# Designing a nanobody against a RelE family toxin

The target is a RelE family toxin from a type II toxin-antitoxin system of *Lentisphaera*. The site is mostly helical, with a neighbouring strand and loops, and mixes charged and nonpolar side chains.

Target sequence: MSNYKIEFKKSALKEIEKINKTDAKKIMIRIGELASEPRPFNCIKLTNDDKYRVRVGDYRVLYEIIDELLVINVVKIKHRKEVYKQN

Starting nanobody: EVQLVESGGGQVETGGSLRLSCQASGSISSDLSIAWFRQRPGKEREFVATIDWSGGSTTYGSSVKGRFTISRDNAKSTVYLQMNSLKPEDTAVYYCYAFSRSTQSWGQGTQVTVSS

Predicted structure:
């Protein structure tokens, strides 16, 4: 199966609302691409988690993949500068 | 909350044209964007074009720039993809994707086949 359903944590939705419209559009397009390829070539799998991260410009999108349910759950969207404040 | 139905797919010769439609229904917000993606068998979905529901700002993927035009008719809740100068490499299932900061949804796709 190559078509995953994309879900968002409420906190991730709040984060994207604060992002300027141009960058938010790029982020949402990139997230849409995950539906057919949840593990793109340059994604990063985080150690000890079923979590993945992709870059979109200056932003990082953190997500989970639940293969048995064909679900991608977007967990966090952070600017790269904000990563140094908390992991 | 946004439902999408694609139409207008079919078979066309190289050099020909097709116009795809994406009719949206449900809760359409002013910050909604509609995008077209396409997918060849065994390949990733490729971004084609997007248009903002409000304001009409557009962006195109490099492979279709200059050949495809995305437009909208808000009175009909419909987004169009005019595809000109079609090539065999444009053969794919074309998907409509609606997104905002709070929502996202996909249509079921419409097949486009470009014969040589």

All structures and outcomes here come from comparing computer predictions, not from measurement. Numbering runs sequentially along each chain, without an antibody scheme. Every substitution is made in the binder, starting from the parent, the best design so far.

## Round 1

Q: What does G55→D + Q104→I do?

A: The pair is predicted to bind worse. In the parent, G55 in CDR2 has no stable contact, while Q104 in CDR3 hydrogen-bonds to the backbone of target I6. Isoleucine cannot make that bond, but the variant has no reliable placement, so the cause is unresolved.

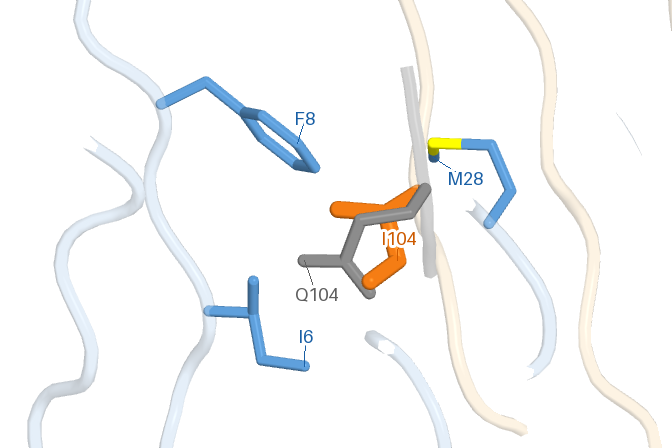
Q104→I overlaid on the parent's pose near target I6, F8 and M28, with the old side chain gray, the new one orange and target residues blue. Throughout, dashed lines are the polar contacts of just the one model drawn; the text counts only contacts that most of the models share.

## Round 2

Q: How does Y97→Q fare?

A: Predicted binding is reduced. Y97 in CDR3 lies against target G32 and hydrogen-bonds to the backbone of target M28. The variant's pose is uncertain; the smaller, polar glutamine may cover this patch poorly.

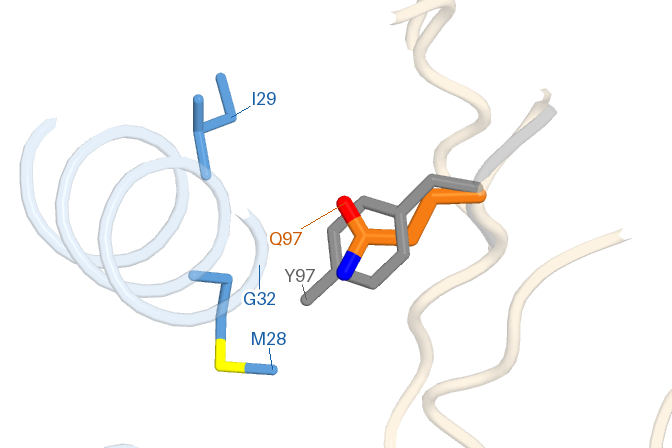
Y97→Q overlaid on the parent's pose near target M28, I29 and G32.

## Round 3

Q: What follows from S102→R + Q104→V?

A: The pair comes out ahead in the prediction and is kept. S102 only grazes target L13, whereas R102 forms a salt bridge with target E17. V104 gives up the backbone hydrogen bond but rests against nonpolar target I6 and F8. Either substitution could supply the gain.

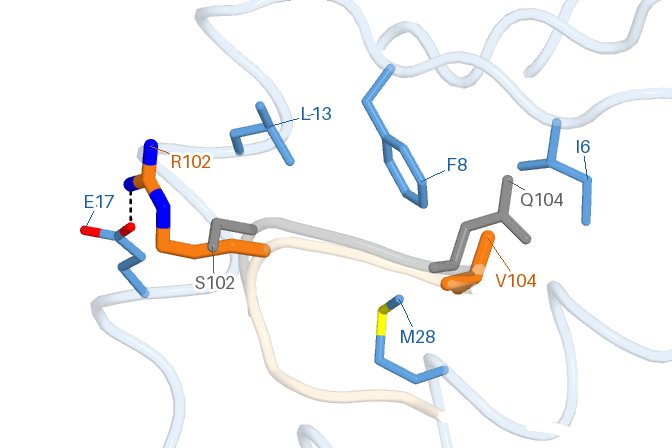
S102→R + Q104→V with target I6, F8, L13 and E17.

## Round 4

Q: What is the effect of R101→V + V104→F?

A: It is predicted to be strongly deleterious. R101 in CDR3 hydrogen-bonds to the target backbone at E17 and I19, which valine's side chain cannot do. Phenylalanine might also crowd target I6 and F8, but no dependable pose emerges to check this.

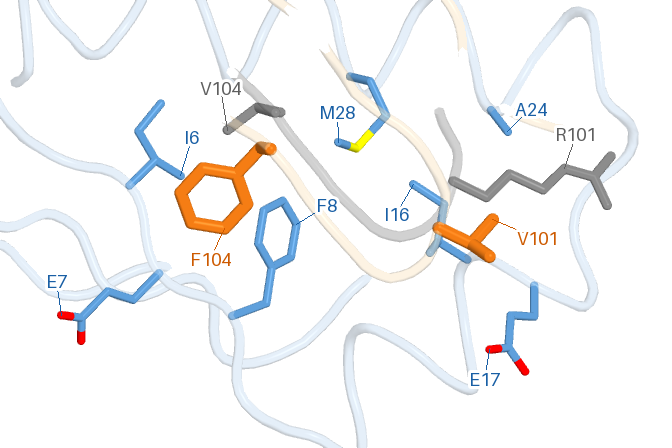
R101→V + V104→F with target I6, F8, E17 and A24.

## Round 5

Q: What about R101→Y alone?

A: It is predicted to bind much worse, with no settled pose. Arginine reaches the target backbone while leaning on target A24, an arrangement that a rigid ring probably cannot copy.

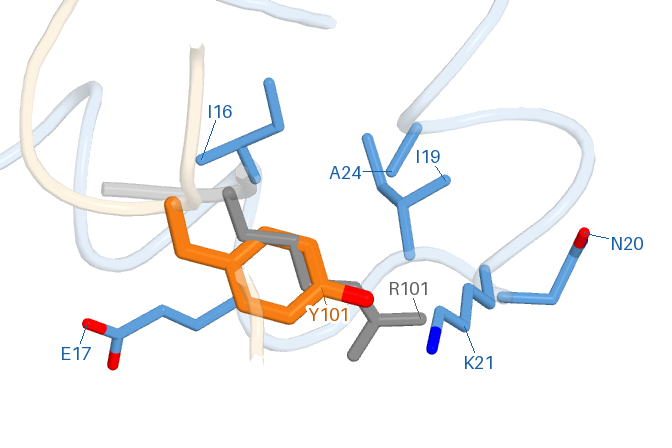
R101→Y with target I16, E17, I19 and A24.

## Round 6

Q: How does R102→Y compare with the parent?

A: It comes out far behind in the prediction. Tyrosine lacks the charge for the salt bridge to target E17, and its shape may also fit poorly. Both are inferences, since the variant cannot be placed reliably.

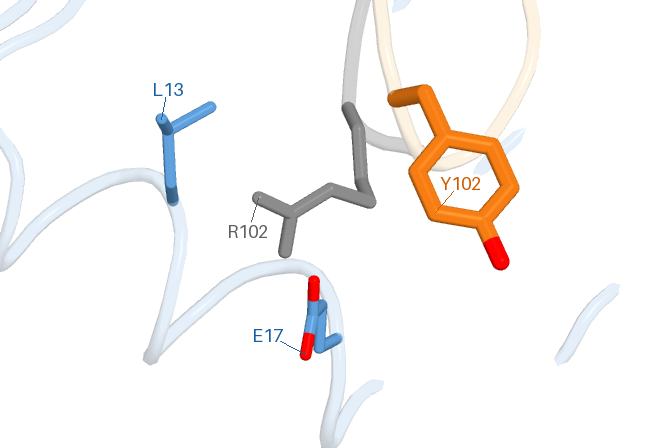
R102→Y overlaid on the parent's pose near target L13 and E17.

## Round 7

Q: What does T50→E do?

A: Predicted binding is improved, and E50 joins the parent. Threonine at this CDR2 position just brushes target I29. The longer, negative glutamate forms a salt bridge with target K25, which likely explains the gain.

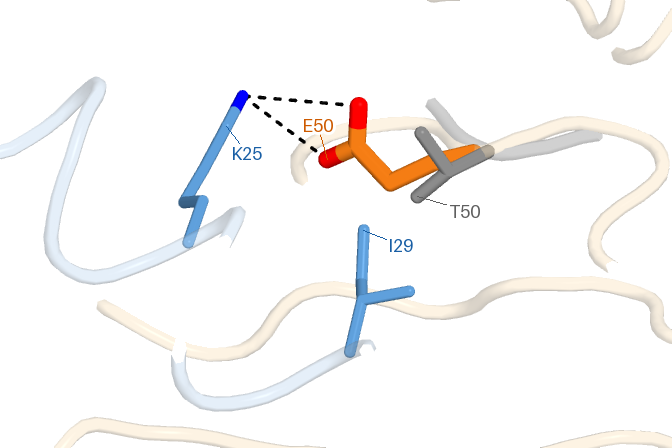
T50→E with target K25 and I29.

## Round 8

Q: How does Y97→K + F99→L + R102→Y fare?

A: Predicted binding is greatly reduced, and the pose is unresolved. Lysine brings charge where Y97 covers target G32, and leucine removes the ring lying across target K25, M28 and I29. The parent's R102 now only skims target L13 and E17, but round 6 suggests that tyrosine there may contribute too.

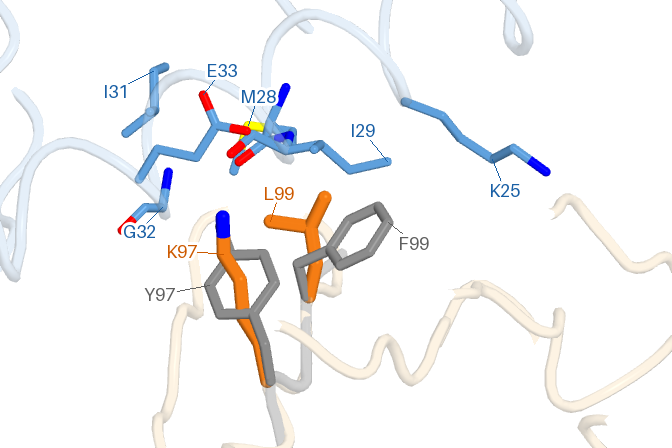
Y97→K + F99→L overlaid on the parent's pose near target K25, M28, I29 and G32.

## Round 9

Q: What happens with F99→Y?

A: The variant is predicted to bind much worse. It adds only a hydroxyl to the ring that meets target K25, M28 and I29. That polar group may be awkward on a largely nonpolar surface, though no trustworthy pose shows how.

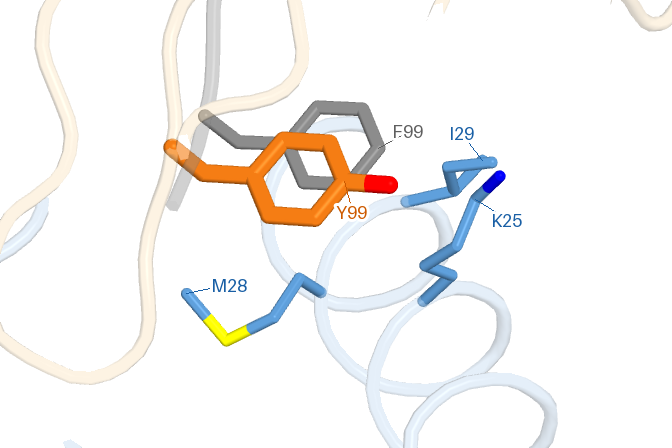
F99→Y with target K25, M28 and I29.

## Round 10

Q: What is the effect of S29→P + G55→D + Y97→M?

A: The trio is predicted to bind much better and is carried forward. D55 forms a salt bridge with target K21, where glycine has no stable contact. M97 loses tyrosine's backbone hydrogen bonds but fits against target I29 and G32. Binder position 29, in CDR1, has no lasting contact before or after.

Elsewhere, R102 settles against target L13, and V104 leaves target F8 and meets target G32. No single substitution can take the credit; D55 also appears in the pair rejected in round 1.

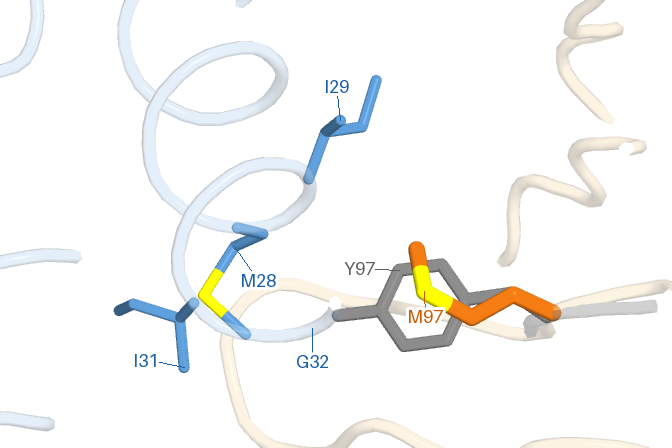
Y97→M with target M28, I29, I31 and G32.

## Round 11

Q: What does D52→N do?

A: It comes out behind in the prediction. D52 in CDR2 forms salt bridges with target K21 and K25, while the similarly sized, neutral asparagine holds no stable contact. A new hydrogen bond from binder T59 to target K25 apparently does not make up for the charge.

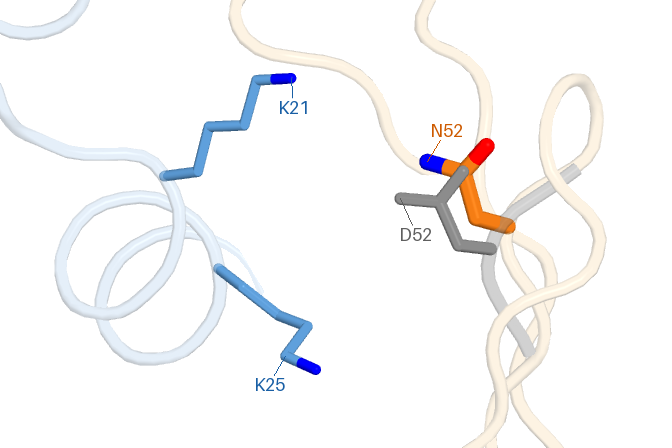
D52→N with target K21 and K25.

## Round 12

Q: How does E50→T + M97→Y + R102→S fare?

A: Restoring these starting residues is predicted to be strongly deleterious. The salt bridge from E50 to target K25 goes, as do methionine's fit against target I29 and arginine's against target L13. The pose is uncertain, and the effects cannot be separated.

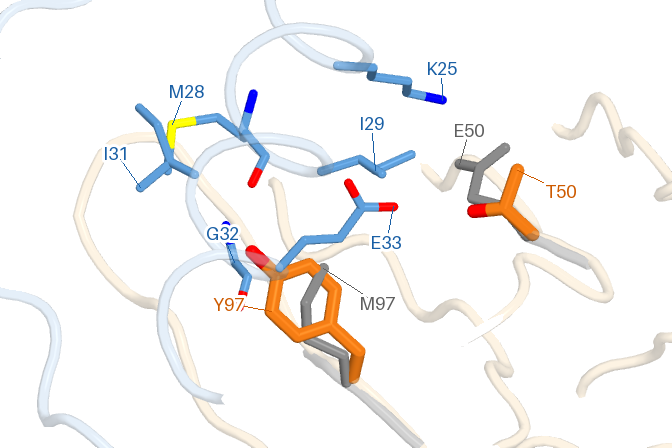
E50→T + M97→Y overlaid on the parent's pose near target K25, I29 and G32.

## Round 13

Q: What follows from R101→L + R102→T?

A: Predicted binding is sharply reduced. L101 still touches target I16 but loses target A24 and the hydrogen bonds to the target backbone at I16, E17 and I19. The short T102 merely grazes target F8 and L13.

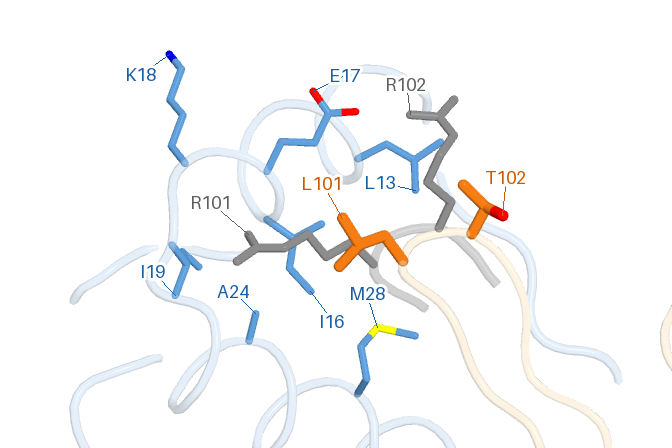
R101→L + R102→T with target L13, I16, E17, I19 and A24.

## Round 14

Q: What happens with S33→G + D52→N + F99→Y?

A: The variant falls far behind in the prediction. G33 loses a faint contact with target K25, and N52 trades salt bridges for a light touch on target K21. Y99 keeps phenylalanine's neighbours, so contacts reveal no penalty there, although F99→Y and D52→N are each predicted to be deleterious alone.

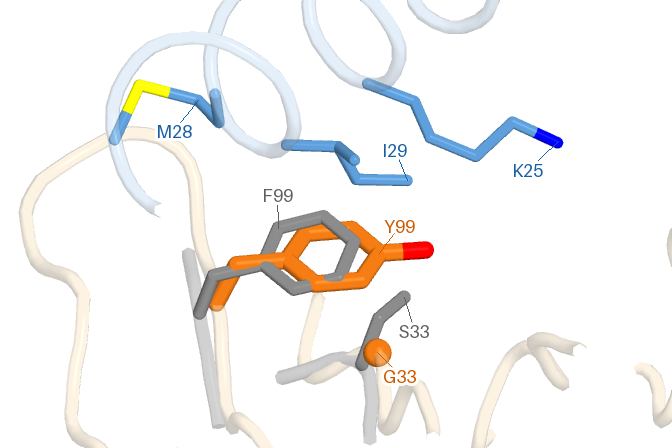
S33→G + F99→Y with target K25, M28 and I29.

## Round 15

Q: How does D52→Q compare with the parent?

A: It is predicted to bind much worse. Glutamine hydrogen-bonds to target K25 but cannot form salt bridges with it or target K21. Both amides trail aspartate, suggesting that charge matters; glutamine's extra length may add to the cost.

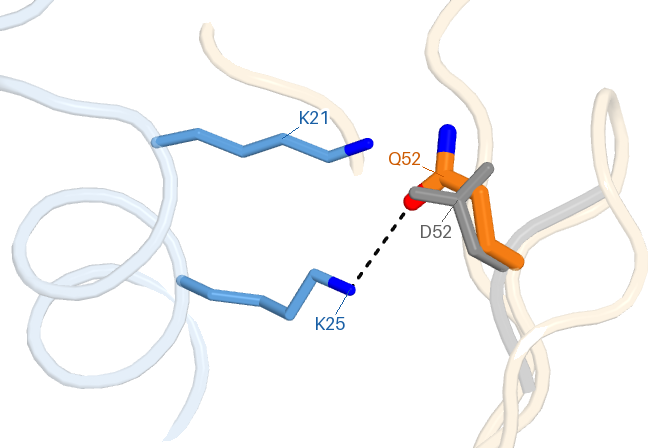
D52→Q with target K21 and K25.

## Round 16

Q: What does R101→L do alone?

A: Predicted binding is reduced. Leucine again keeps contact with target I16 without bonding to the backbone. The drop is smaller than in round 13, which implies that R102→T carries its own cost there.

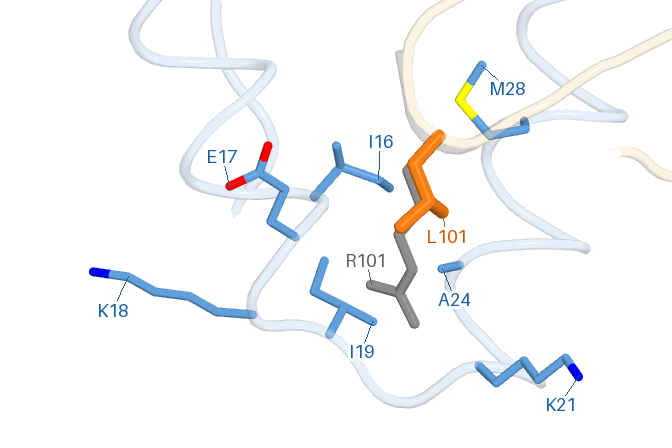
R101→L with target I16, E17, I19 and A24.

## Round 17

Q: What is the effect of E50→T + S100→R?

A: The pair comes out far behind in the prediction, without a reliable pose. Threonine removes a salt bridge to target K25. S100 scarcely reaches target M28, and arginine there may add unwelcome bulk or charge. Either could be responsible.

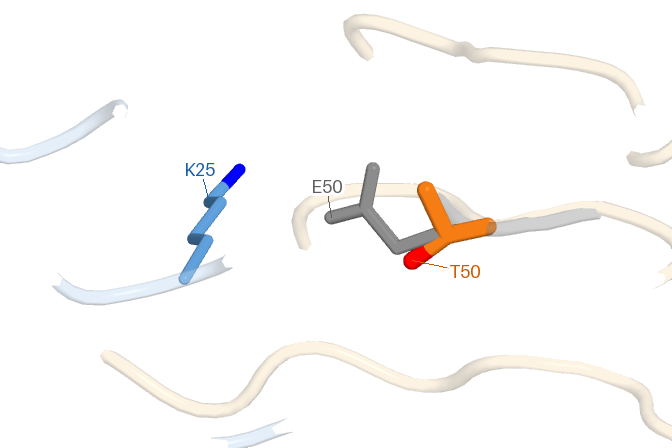
E50→T overlaid on the parent's pose near target K25.

## Round 18

Q: How does M97→I fare?

A: It is predicted to be strongly deleterious, and its placement is uncertain. Both residues are nonpolar, so shape is the likely issue: isoleucine branches near the backbone and may not reach across target I29 and G32 as methionine does.

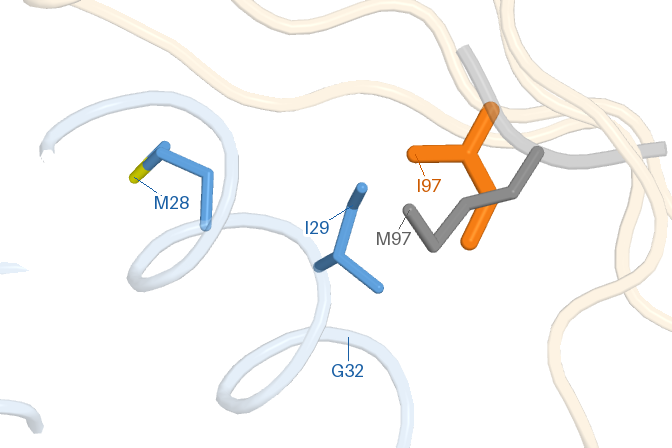
M97→I with target M28, I29 and G32.

## What this target wants

The best design is the parent from round 10, carrying S29→P + T50→E + G55→D + Y97→M + S102→R + Q104→V. It is predicted to bind much better than the start, with a confidently modelled interface.

Final sequence: EVQLVESGGGQVETGGSLRLSCQASGSIPSDLSIAWFRQRPGKEREFVAEIDWSDGSTTYGSSVKGRFTISRDNAKSTVYLQMNSLKPEDTAVYYCMAFSRRTVSWGQGTQVTVSS

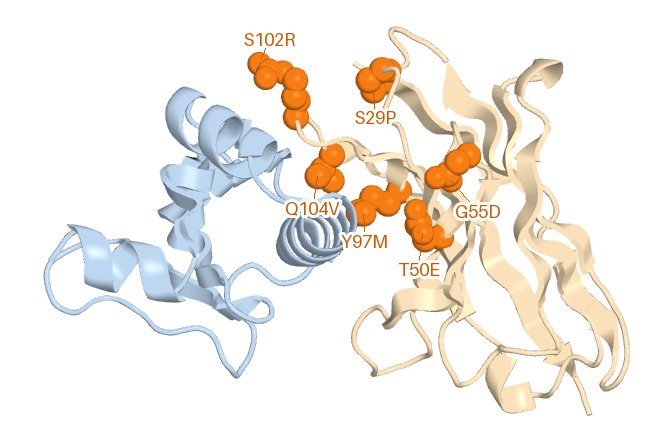
The final complex, with the target pale blue, the binder pale orange and side chains that differ from the start as orange spheres.

The predictions favor acidic side chains at binder positions 50, 52 and 55, facing target K21 and K25. Single substitutions support E50 and D52, while D55 is tested only in combination.

Over target M28, I29 and G32, they favor nonpolar side chains of particular shapes: phenylalanine at binder position 99 and flexible methionine at 97. Binder V104 and framework F37 and W106 extend this surface. They also favor arginine at binder position 101, for hydrogen bonds to the target backbone, and at 102, beside target L13.

The predictions argue against neutralizing binder D52, replacing either arginine with the uncharged residues tried, adding a hydroxyl at binder position 99, or putting glutamine or isoleucine at 97.